# Side-chain swaps in an antibody Fv against a bacterial plasmid stabilization protein

The surface this antibody covered on its target, a bacterial plasmid stabilization protein, consisted of a helical face near the N-terminus, a neighboring loop and a stretch near the C-terminus. It mixed small and aromatic side chains with several arginines. Every complex described here was a computer model, and every binding outcome a prediction rather than a measurement.

Target sequence: MSVRYTPRARRHLDGIAAFISAHNEEAARRVGVRIRETIELLAEFPRMGHKGTVSHTLEMVVPGLPFIVVYRVDSNGGQENLIVLGIYHCAQLRPAKSQ

Starting Fv: VH: EVQLVQSGPELKKPGASVKVSCKASGYTFTDAIMNWVRQAPGQGLEWMGWIYPGNGESTYADDFKGRFVFSLDTSVSTAYLQISSLKAEDTAVYYCERLKLTSNWGQGTLVTVSS VL: DIQVTQSPSSLSASVGDRVTITCITSTDVLGLLNWYQQKPGKVPKLLISGVTKLQPGVPSRFSGSGSGTDFTLTISSLQPEDVATYYCLQAFSIPVTFGQGTKVEIK

Folding the sequences together gives this model.
Amino acid sequence: MSVRYTPRARRHLDGIAAFISAHNEEAARRVGVRIRETIELLAEFPRMGHKGTVSHTLEMVVPGLPFIVVYRVDSNGGQENLIVLGIYHCAQLRPAKSQ
Amino acid sequence: EVQLVQSGPELKKPGASVKVSCKASGYTFTDAIMNWVRQAPGQGLEWMGWIYPGNGESTYADDFKGRFVFSLDTSVSTAYLQISSLKAEDTAVYYCERLKLTSNWGQGTLVTVSS
Amino acid sequence: DIQVTQSPSSLSASVGDRVTITCITSTDVLGLLNWYQQKPGKVPKLLISGVTKLQPGVPSRFSGSGSGTDFTLTISSLQPEDVATYYCLQAFSIPVTFGQGTKVEIK
């Protein structure tokens, strides 16, 4: 199925790339590849992710990395599309601790 | 020359708020991440989080979620750290760090919280 | 959270000595490890990024090595101006974590 990214998901990818490449450019390239490979796998097997906290979303942890892909599958005229809604660091999805 | 100039020292009482500024010059403000780092007196460095002026988004370490807020004014190339409900344990020097291939640090802002 | 342990916590050495500081992370950090120097009364300074990449203006007596979870900062011939606290930092996982620091002094 085809893969589409929301503007938010694009901004998330840009931020991840900026942060990692500020420390190690080679590592940034490798992380980018791993994220894209995970999304390609989800396009083939969209039910691999688990139910997200938002209705009609799915979540998948990028293997070996602390990132979560949040996505949905849209049907349009019998064609399914994988819509990437965001890519988050796992810590960004944890609620604030009471302090 | 890249420079980060922070606002001056602050003396506050518990429960007050403070806003530390970090004015950047000598580079395109939207091209590099801005880290915030804390150092309590006589202690080591503690990463608080970062903000990316290129997309306006912030990420916080768990211990800094809530009372600590990063913000930007891109029109004056300035990053801000706001701390609300100040506690004595917030007494520290607060640094901004610009990071892209190389690193530049602000001079630090001492925030003292005492009754 | 990724634990970052430096050793030793302090050391004292003579001018000209080879100094080695070790940084061990609780998990593989995929080469996202930096070294910082903070001289007394000064702001921190990045010495080495990405394990091995020496920053502009940093003397060649500084070098970094390691992989996986085990990393080393080496000063090949200690100089008086190298008196400082040295920190490693992992940037693989949030929270980004500094080691506790290694204070280097001259005998």
């Amino acid at each position: 199925m085809s893969v589409r990214y929301t503007p938010r998901a694009r901004r998330h990818l840009d931020g991840i790339a900026a942060f990692i490449s500020a420390h190690n450019e080679e590592a940034a390239r490798r992380v980018g590849v791993r994220i894209r490979e995970t999304i390609e796998l989800l396009a083939e097997f969209p039910r691999m992710g688990h139910k997200g906290t938002v209705s009609h979303t799915l979540e998948m942890v990028v293997p070996g990395l602390p990132f979560i892909v949040v996505y949905r599958v849209d049907s349009n005229g019998g064609q399914e599309n994988l819509i990437v809604l965001g890519i988050y660091h796992c810590a960004q999805l944890r609620p604030a601790k009471s302090q | 020359e890249v420079q980060l100039v922070q606002s001056g020292p602050e003396l506050k009482k518990p429960g007050a708020s403070v806003k530390v500024s970090c004015k950047a010059s000598g580079y395109t403000f939207t091209d590099a991440i801005m880290n915030w780092v804390r150092q309590a007196p006589g202690q080591g460095l503690e990463w608080m989080g970062w903000i990316y002026p290129g997309n306006g988004e912030s990420t916080y370490a768990d211990d800094f979620k809530g009372r600590f807020v990063f913000s930007l004014d891109t029109s004056v190339s300035t990053a801000y750290l706001q701390i609300s409900s100040l506690k004595a344990e917030d007494t520290a020097v607060y640094y901004c760090e610009r990071l892209k291939l190389t690193s530049n640090w602000g001079q630090g802002t001492l925030v003292t919280v005492s009754s | 959270d990724i634990q970052v342990t430096q050793s030793p916590s302090s050391l004292s050495a003579s001018v000209g000595d080879r100094v080695t500081i070790t940084c061990i992370t609780s998990t593989d950090v995929l080469g996202l490890l930096n070294w910082y120097q903070q001289k007394p009364g000064k702001v921190p300074k990045l010495l080495i990024s990405g394990v091995t990449k020496l920053q502009p203006g940093v003397p060649s007596r500084f070098s970094g090595s390691g992989s996986g979870t085990d990393f080393t900062l080496t000063i090949s011939s200690l100089q008086p101006e190298d008196v400082a606290t040295y920190y490693c930092l992992q940037a693989f996982s949030i929270p980004v974590t500094f080691g506790q620091g290694t204070k280097v002094e001259i005998k």

Numbering runs sequentially along each chain, not by an antibody convention. Binder residues are labelled heavy or light, and all others belong to the target. Each variant was made from the incumbent, the best design so far, and compared with it.

## Light Ser49Trp

Light Ser49, a framework residue that only grazed target His23, was swapped for tryptophan. The variant was predicted to bind worse. It yielded no reliable pose, so its contacts were unknown, but an indole ring may have been too bulky for the space beside His23.

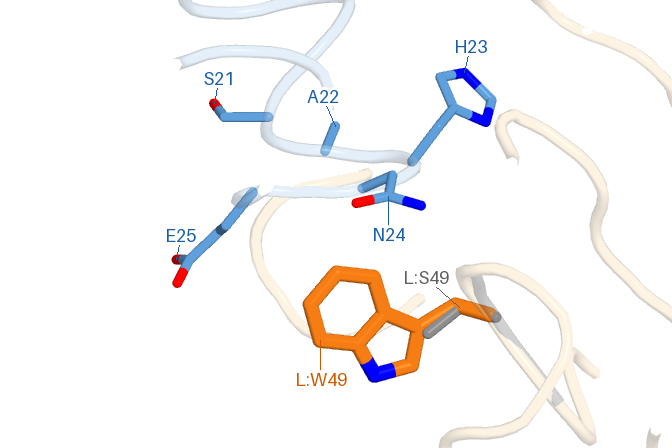
Light Ser49Trp near target Ala22, His23 and Asn24, with the old side chain gray, the new one orange and target residues blue. In every panel, a dashed line is a polar contact in that particular model; the text follows the consensus of the predictions, so the two can differ.

## Light Asn34Asp

Light Asn34 in CDR-L1 also lay at the edge of contact with target His23. With aspartate in its place, predicted affinity rose, and this variant became the incumbent. Light Asp34 formed a hydrogen bond to His23. The swap preserved size while turning an amide into a carboxylate, probably a better acceptor for the imidazole NH.

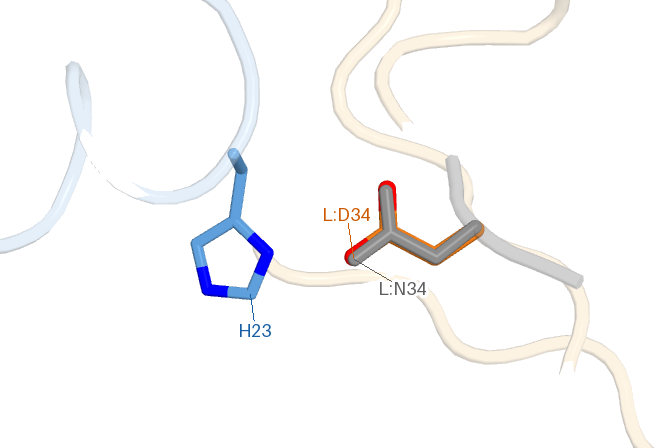
Light Asn34Asp beside target His23.

## Heavy Leu99Asn

Heavy Leu99 in CDR-H3, which packed against target Ala22 and His23, was changed to asparagine. The modelled interaction got much weaker, and the complex could not be placed with confidence. Asparagine is close to leucine in shape but polar, so the likely cost was the loss of hydrophobic packing.

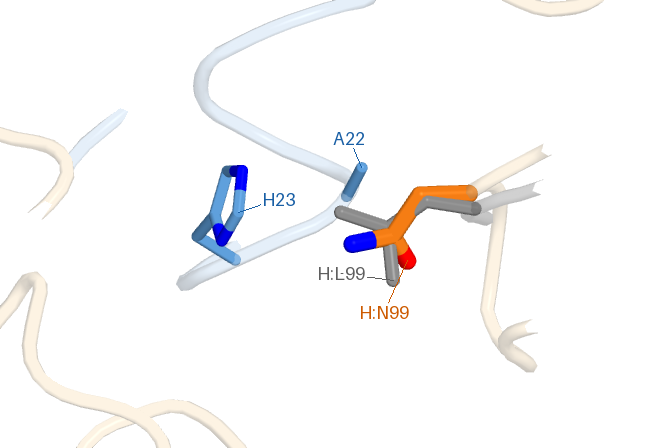
Heavy Leu99Asn with target Ala22 and His23.

## Light Gly50Ser and light Ala91Asn

Two small residues were enlarged together. Light Gly50 in CDR-L2 shared a backbone-to-backbone hydrogen bond with target His23, and light Ala91 in CDR-L3 rested against Phe19 and His23. The pair was predicted to weaken binding greatly, and no dependable pose emerged. Either swap could have crowded His23, but their effects could not be separated.

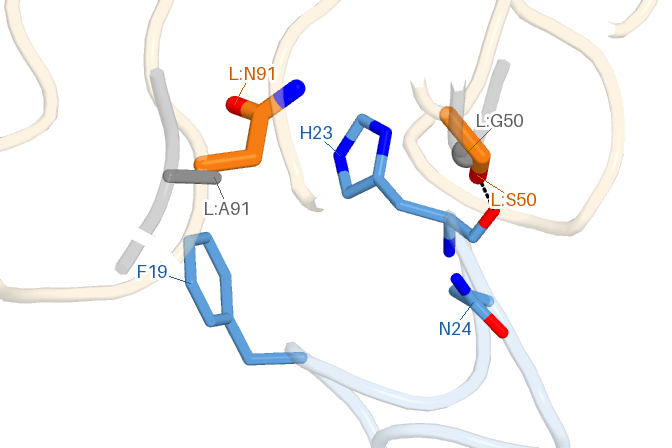
Light Gly50Ser and light Ala91Asn around target Phe19, His23 and Asn24.

## Heavy Thr59Phe

Phenylalanine replaced heavy Thr59, a CDR-H2 residue hydrogen-bonded to target Gln92. Predicted affinity fell. The ring packed against Gln92 without that bond, and heavy Lys65 lost its hydrogen bond to the Arg94 backbone. The added packing apparently did not repay these polar losses.

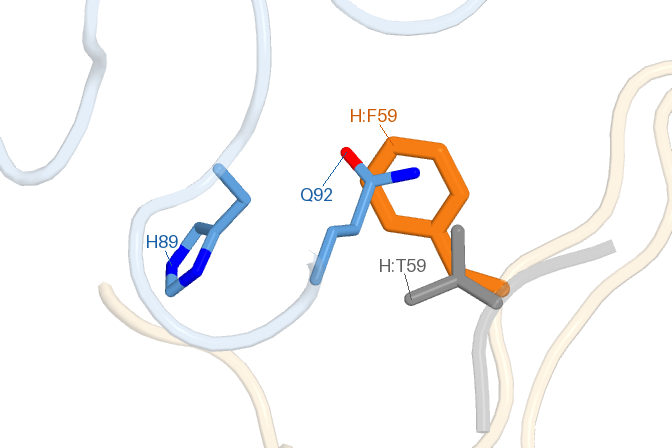
Heavy Thr59Phe near target His89 and Gln92.

## Heavy Leu99Phe

The leucine lying on target Ala22 and His23, heavy Leu99, was next swapped for phenylalanine. This variant was predicted to bind far worse, and its placement was uncertain. Taken with the asparagine result, this suggested that hydrophobicity was not sufficient and that the site also required leucine's size and shape.

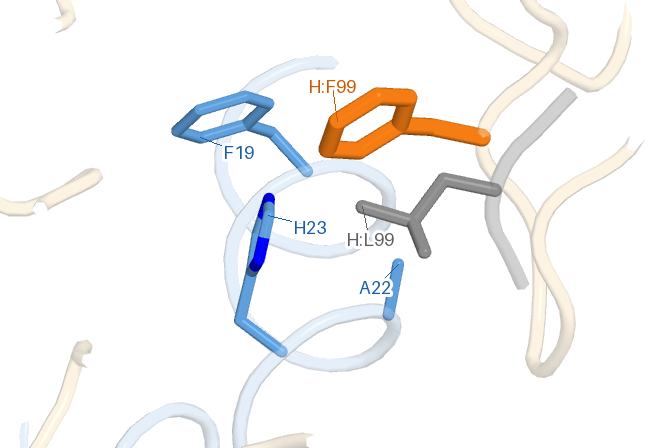
Heavy Leu99Phe among target Phe19, Ala22 and His23.

## Light Phe92Leu

Light Phe92 in CDR-L3 covered target Leu65 and Pro66. Swapping it for leucine left predicted affinity essentially unchanged, and the incumbent kept its phenylalanine. Light Leu92 still packed on Pro66 but no longer reached Leu65, which implied that a smaller hydrophobic side chain could serve this patch about as well.

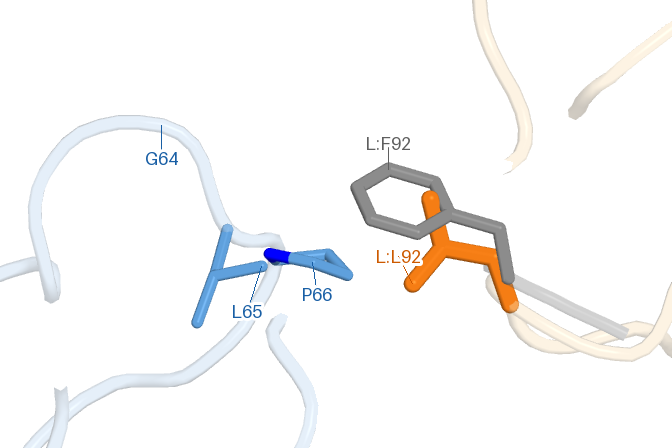
Light Phe92Leu against target Gly64, Leu65 and Pro66.

## Light Asp34Glu

Light Asp34, the hydrogen-bond partner of target His23, was lengthened to glutamate. The swap was predicted to weaken binding. Light Glu34 kept the hydrogen bond and also packed against His23, so the contacts alone did not explain the result. The longer side chain may have been strained or lost more freedom in reaching the same partner.

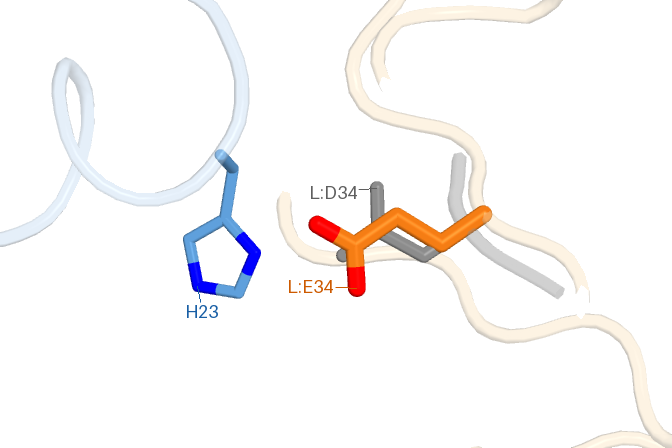
Light Asp34Glu next to target His23.

## Light Ser49Glu and light Ile94Asn

Light Ser49, in marginal contact with target His23, became glutamate. Alongside it, asparagine replaced light Ile94 in CDR-L3, which packed on His89 and Ala91 and hydrogen-bonded to His89 through its own backbone. Predicted affinity fell sharply, and the models gave no trustworthy arrangement. Lost hydrophobic packing, a second acid near light Asp34, or both could have been responsible.

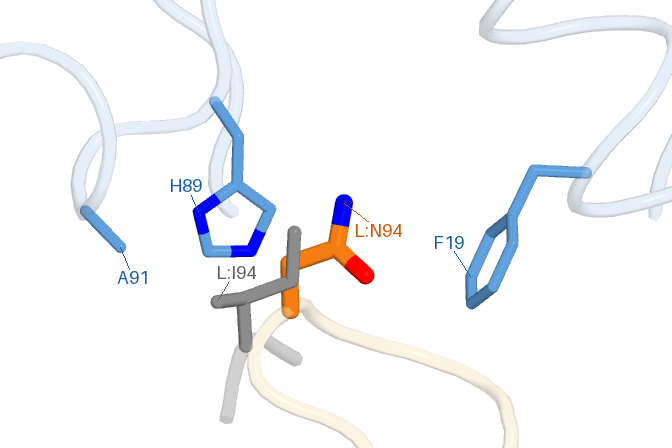
Light Ile94Asn near target Phe19, His89 and Ala91, with the variant overlaid on the incumbent's pose.

## Light Gly31Ile and light Ala91Gly

The backbone of light Gly31 in CDR-L1 hydrogen-bonded to target Asn24, while light Ala91 packed on Phe19 and His23. When they became isoleucine and glycine, respectively, the modelled interaction got far weaker and the binding mode was unresolved. Isoleucine may have distorted the loop, and glycine removed a packing methyl group, but neither swap was tested alone.

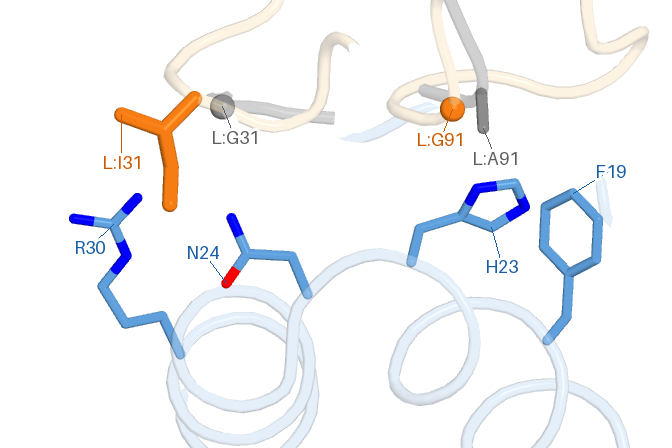
Light Gly31Ile and light Ala91Gly, superimposed on the incumbent's pose, with target Phe19, His23, Asn24 and Arg30.

## Heavy Leu101Gly

Heavy Leu101 in CDR-H3 leaned on target Glu25 and made a backbone-to-backbone hydrogen bond with Ala22. The variant with glycine here was predicted to bind better and took over as the incumbent. The hydrogen bond survived while the Glu25 contact disappeared. A greasy side chain against a charged one probably offered little, and glycine may have let the loop settle more easily against Ala22.

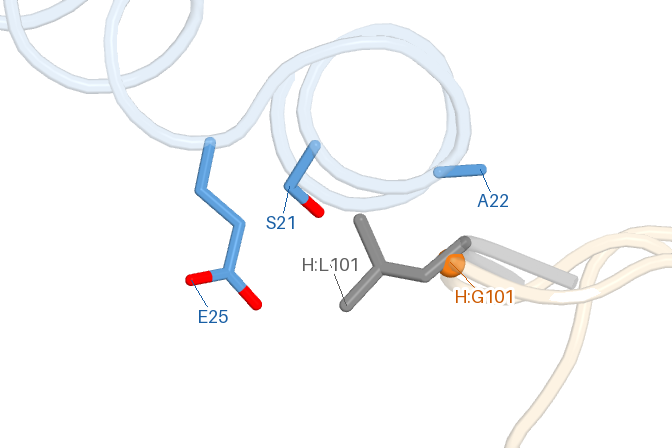
Heavy Leu101Gly near target Ser21, Ala22 and Glu25.

## Heavy Ile33Asp and heavy Trp50Phe

Heavy Ile33 in CDR-H1 packed on target Ala18 and Phe19, and heavy Trp50 in CDR-H2 on Gly15 and Phe19. They were changed to aspartate and phenylalanine, respectively. Predicted affinity dropped steeply.

Heavy Asp33 only brushed Phe19, and heavy Phe50 kept Phe19 but lost Gly15. The salt bridge from heavy Glu57 to Arg11 also disappeared, as did the packing of light Val96 on Phe19. Together, a new charge and a smaller ring seemed to have loosened the hydrophobic cluster around Phe19.

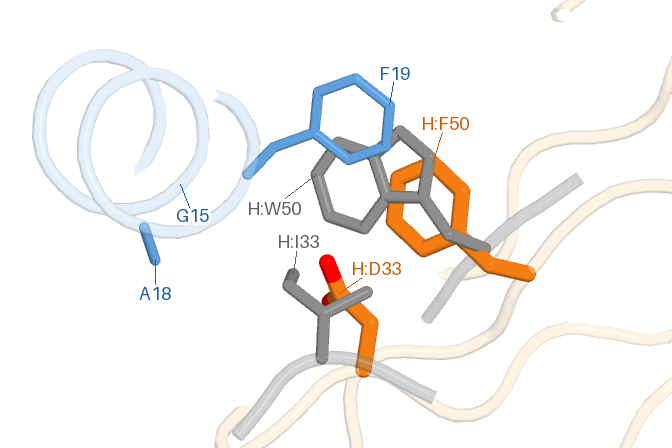
Heavy Ile33Asp and heavy Trp50Phe facing target Gly15, Ala18 and Phe19.

## Heavy Asn55Tyr

Tyrosine was put in place of heavy Asn55, a CDR-H2 residue that packed on target Arg11 and hydrogen-bonded to its backbone. The modelled interaction got weaker. Heavy Tyr55 packed on Arg11 and Asp14 and hydrogen-bonded to Asp14, and light Leu32 gained contact with His23. The bond to the Arg11 backbone was gone, however, and may have been worth more than these additions.

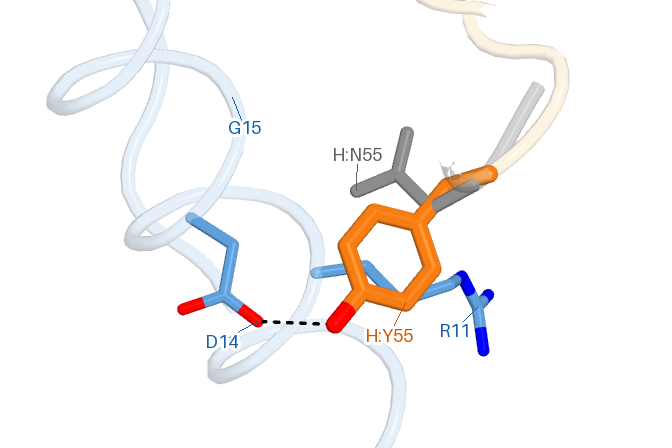
Heavy Asn55Tyr with target Arg11, Asp14 and Gly15.

## Heavy Gly101Val

Heavy Gly101, linked backbone to backbone with target Ala22, was swapped for valine. The result was predicted to bind worse. Heavy Val101 just skimmed Ala22 and Glu25 and lacked the hydrogen bond that both leucine and glycine had made. Branching at the beta carbon likely disfavored the backbone shape that the bond required.

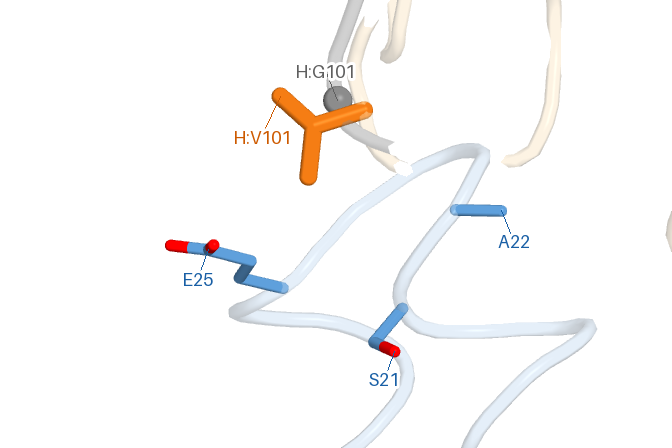
Heavy Gly101Val beside target Ser21, Ala22 and Glu25.

## Heavy Tyr52Lys

Heavy Tyr52 in CDR-H2 lay against target Ala18. Replacing it with lysine was predicted to weaken binding severely, and no convincing pose was found. A flexible, charged chain was presumably a poor substitute for a flat ring on this part of the helix.

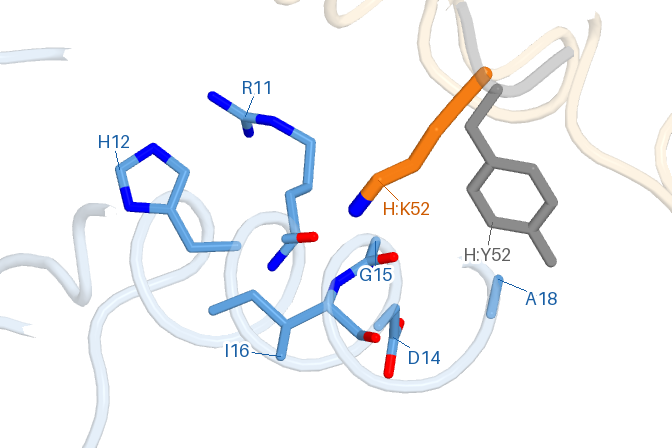
Heavy Tyr52Lys, laid onto the incumbent's pose, near target Arg11, Asp14, Gly15 and Ala18.

## Heavy Leu99Ala and light Ala91Gly

Both swaps trimmed residues packed on target His23: heavy Leu99, which also met Ala22, and light Ala91, which also met Phe19. Predicted affinity fell a long way, leaving the pose in doubt. Removing carbon from both may have left His23 poorly enclosed, although the share due to each swap was unknown.

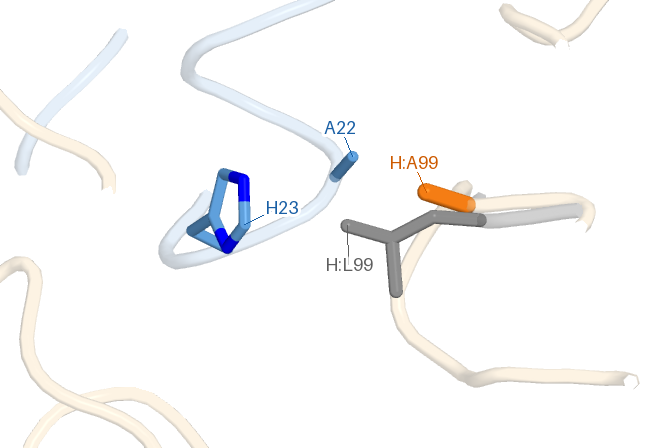
Heavy Leu99Ala by target Ala22 and His23.

## Heavy Trp50Val

Heavy Trp50, spanning target Gly15 and Phe19, was this time changed alone, to valine. The variant was predicted to bind much worse. Heavy Val50 touched Phe19 but not Gly15, and heavy Trp47 and heavy Tyr52 came into contact with Phe19. Meanwhile heavy Asn55 lost its hold on Arg11, and heavy Lys65 its bond to the Arg94 backbone.

Glycine leaves a hollow on a helix surface that a broad ring can fill. Neither valine nor, earlier, phenylalanine reached Gly15, suggesting that the indole filled this hollow and helped keep neighboring contacts aligned.

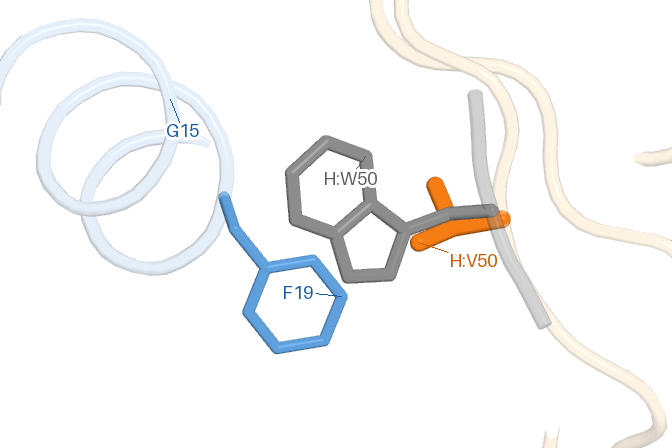
Heavy Trp50Val opposite target Gly15 and Phe19.

## Heavy Gly54Lys and light Ser93Trp

Heavy Gly54 in CDR-H2, which had no consistent target contact, became lysine. Light Ser93 in CDR-L3, only loosely touching target Pro66 and His89, became tryptophan. The combination was predicted to strengthen binding and became the incumbent.

Light Trp93 packed on Pro66, while heavy Lys54 still had no regular partner. Heavy Tyr52 gained contact with Asp14, and light Leu32 gained His23 and Asn24 while losing Ala27. Aromatic rings often pack well on proline, which offered a plausible explanation, but neither swap could be credited separately.

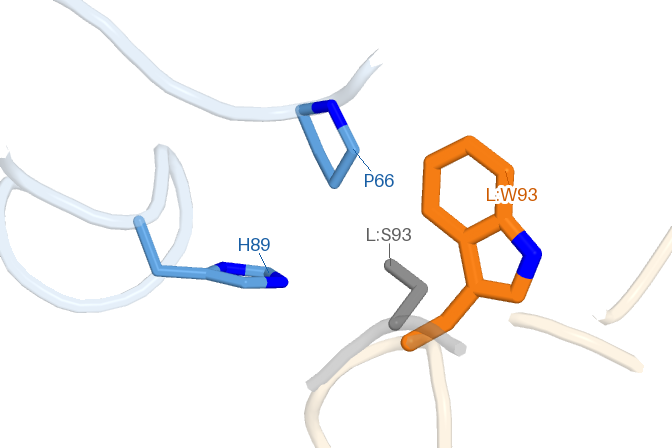
Light Ser93Trp with target Pro66 and His89.

## The resulting design

The best design overall carried light Asn34Asp, heavy Leu101Gly, heavy Gly54Lys and light Ser93Trp. It was predicted to bind far better than the starting Fv, and its interface was modelled with moderate confidence.

Final Fv: VH: EVQLVQSGPELKKPGASVKVSCKASGYTFTDAIMNWVRQAPGQGLEWMGWIYPKNGESTYADDFKGRFVFSLDTSVSTAYLQISSLKAEDTAVYYCERLKGTSNWGQGTLVTVSS VL: DIQVTQSPSSLSASVGDRVTITCITSTDVLGLLDWYQQKPGKVPKLLISGVTKLQPGVPSRFSGSGSGTDFTLTISSLQPEDVATYYCLQAFWIPVTFGQGTKVEIK

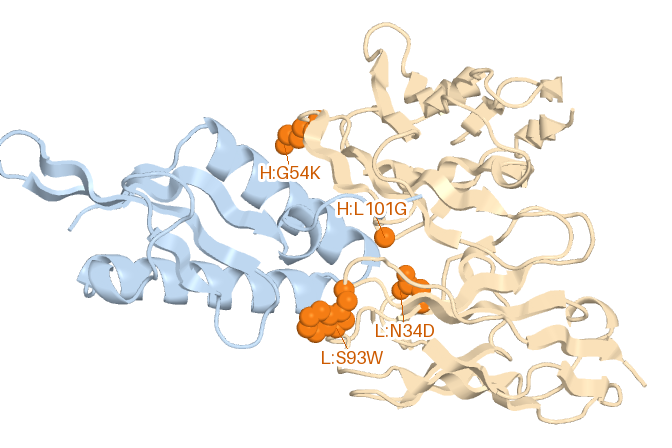
The whole final complex, with the target pale blue, the binder pale orange and side chains that differ from the start as orange spheres.

## What this target wants from a binder

The predictions favored a close fit along the target helix from Gly15 to His23. Tryptophan at heavy 50 covered Gly15 and Phe19, tyrosine at heavy 52 covered Ala18, and leucine at heavy 99 packed on Ala22 and His23. Heavy Ile33, light Ala91 and light Val96 completed the nonpolar surround of Phe19, though none was changed alone.

The preferred polar partners were short: aspartate at light 34 for His23, asparagine at heavy 55 for the Arg11 backbone, and threonine over phenylalanine at heavy 59, although that Gln92 bond was absent from the final model. Glycine suited heavy 101, whose backbone bonded to Ala22. Light Gly31, light Gly50 and light Ile94 also appeared worth keeping, on the weaker evidence of paired swaps.

The Pro66 patch was more permissive, accepting phenylalanine or leucine at light 92 and tryptophan at light 93. At the rim, untested salt bridges joined heavy Glu57 to Arg11, heavy Asp62 to Arg94, and heavy Asp63 and light Asp1 to Lys97.

The predictions argued against adding bulk beside His23, shrinking heavy Trp50, making the helix-packing residues polar or charged, and giving up a well-placed hydrogen bond for a larger side chain.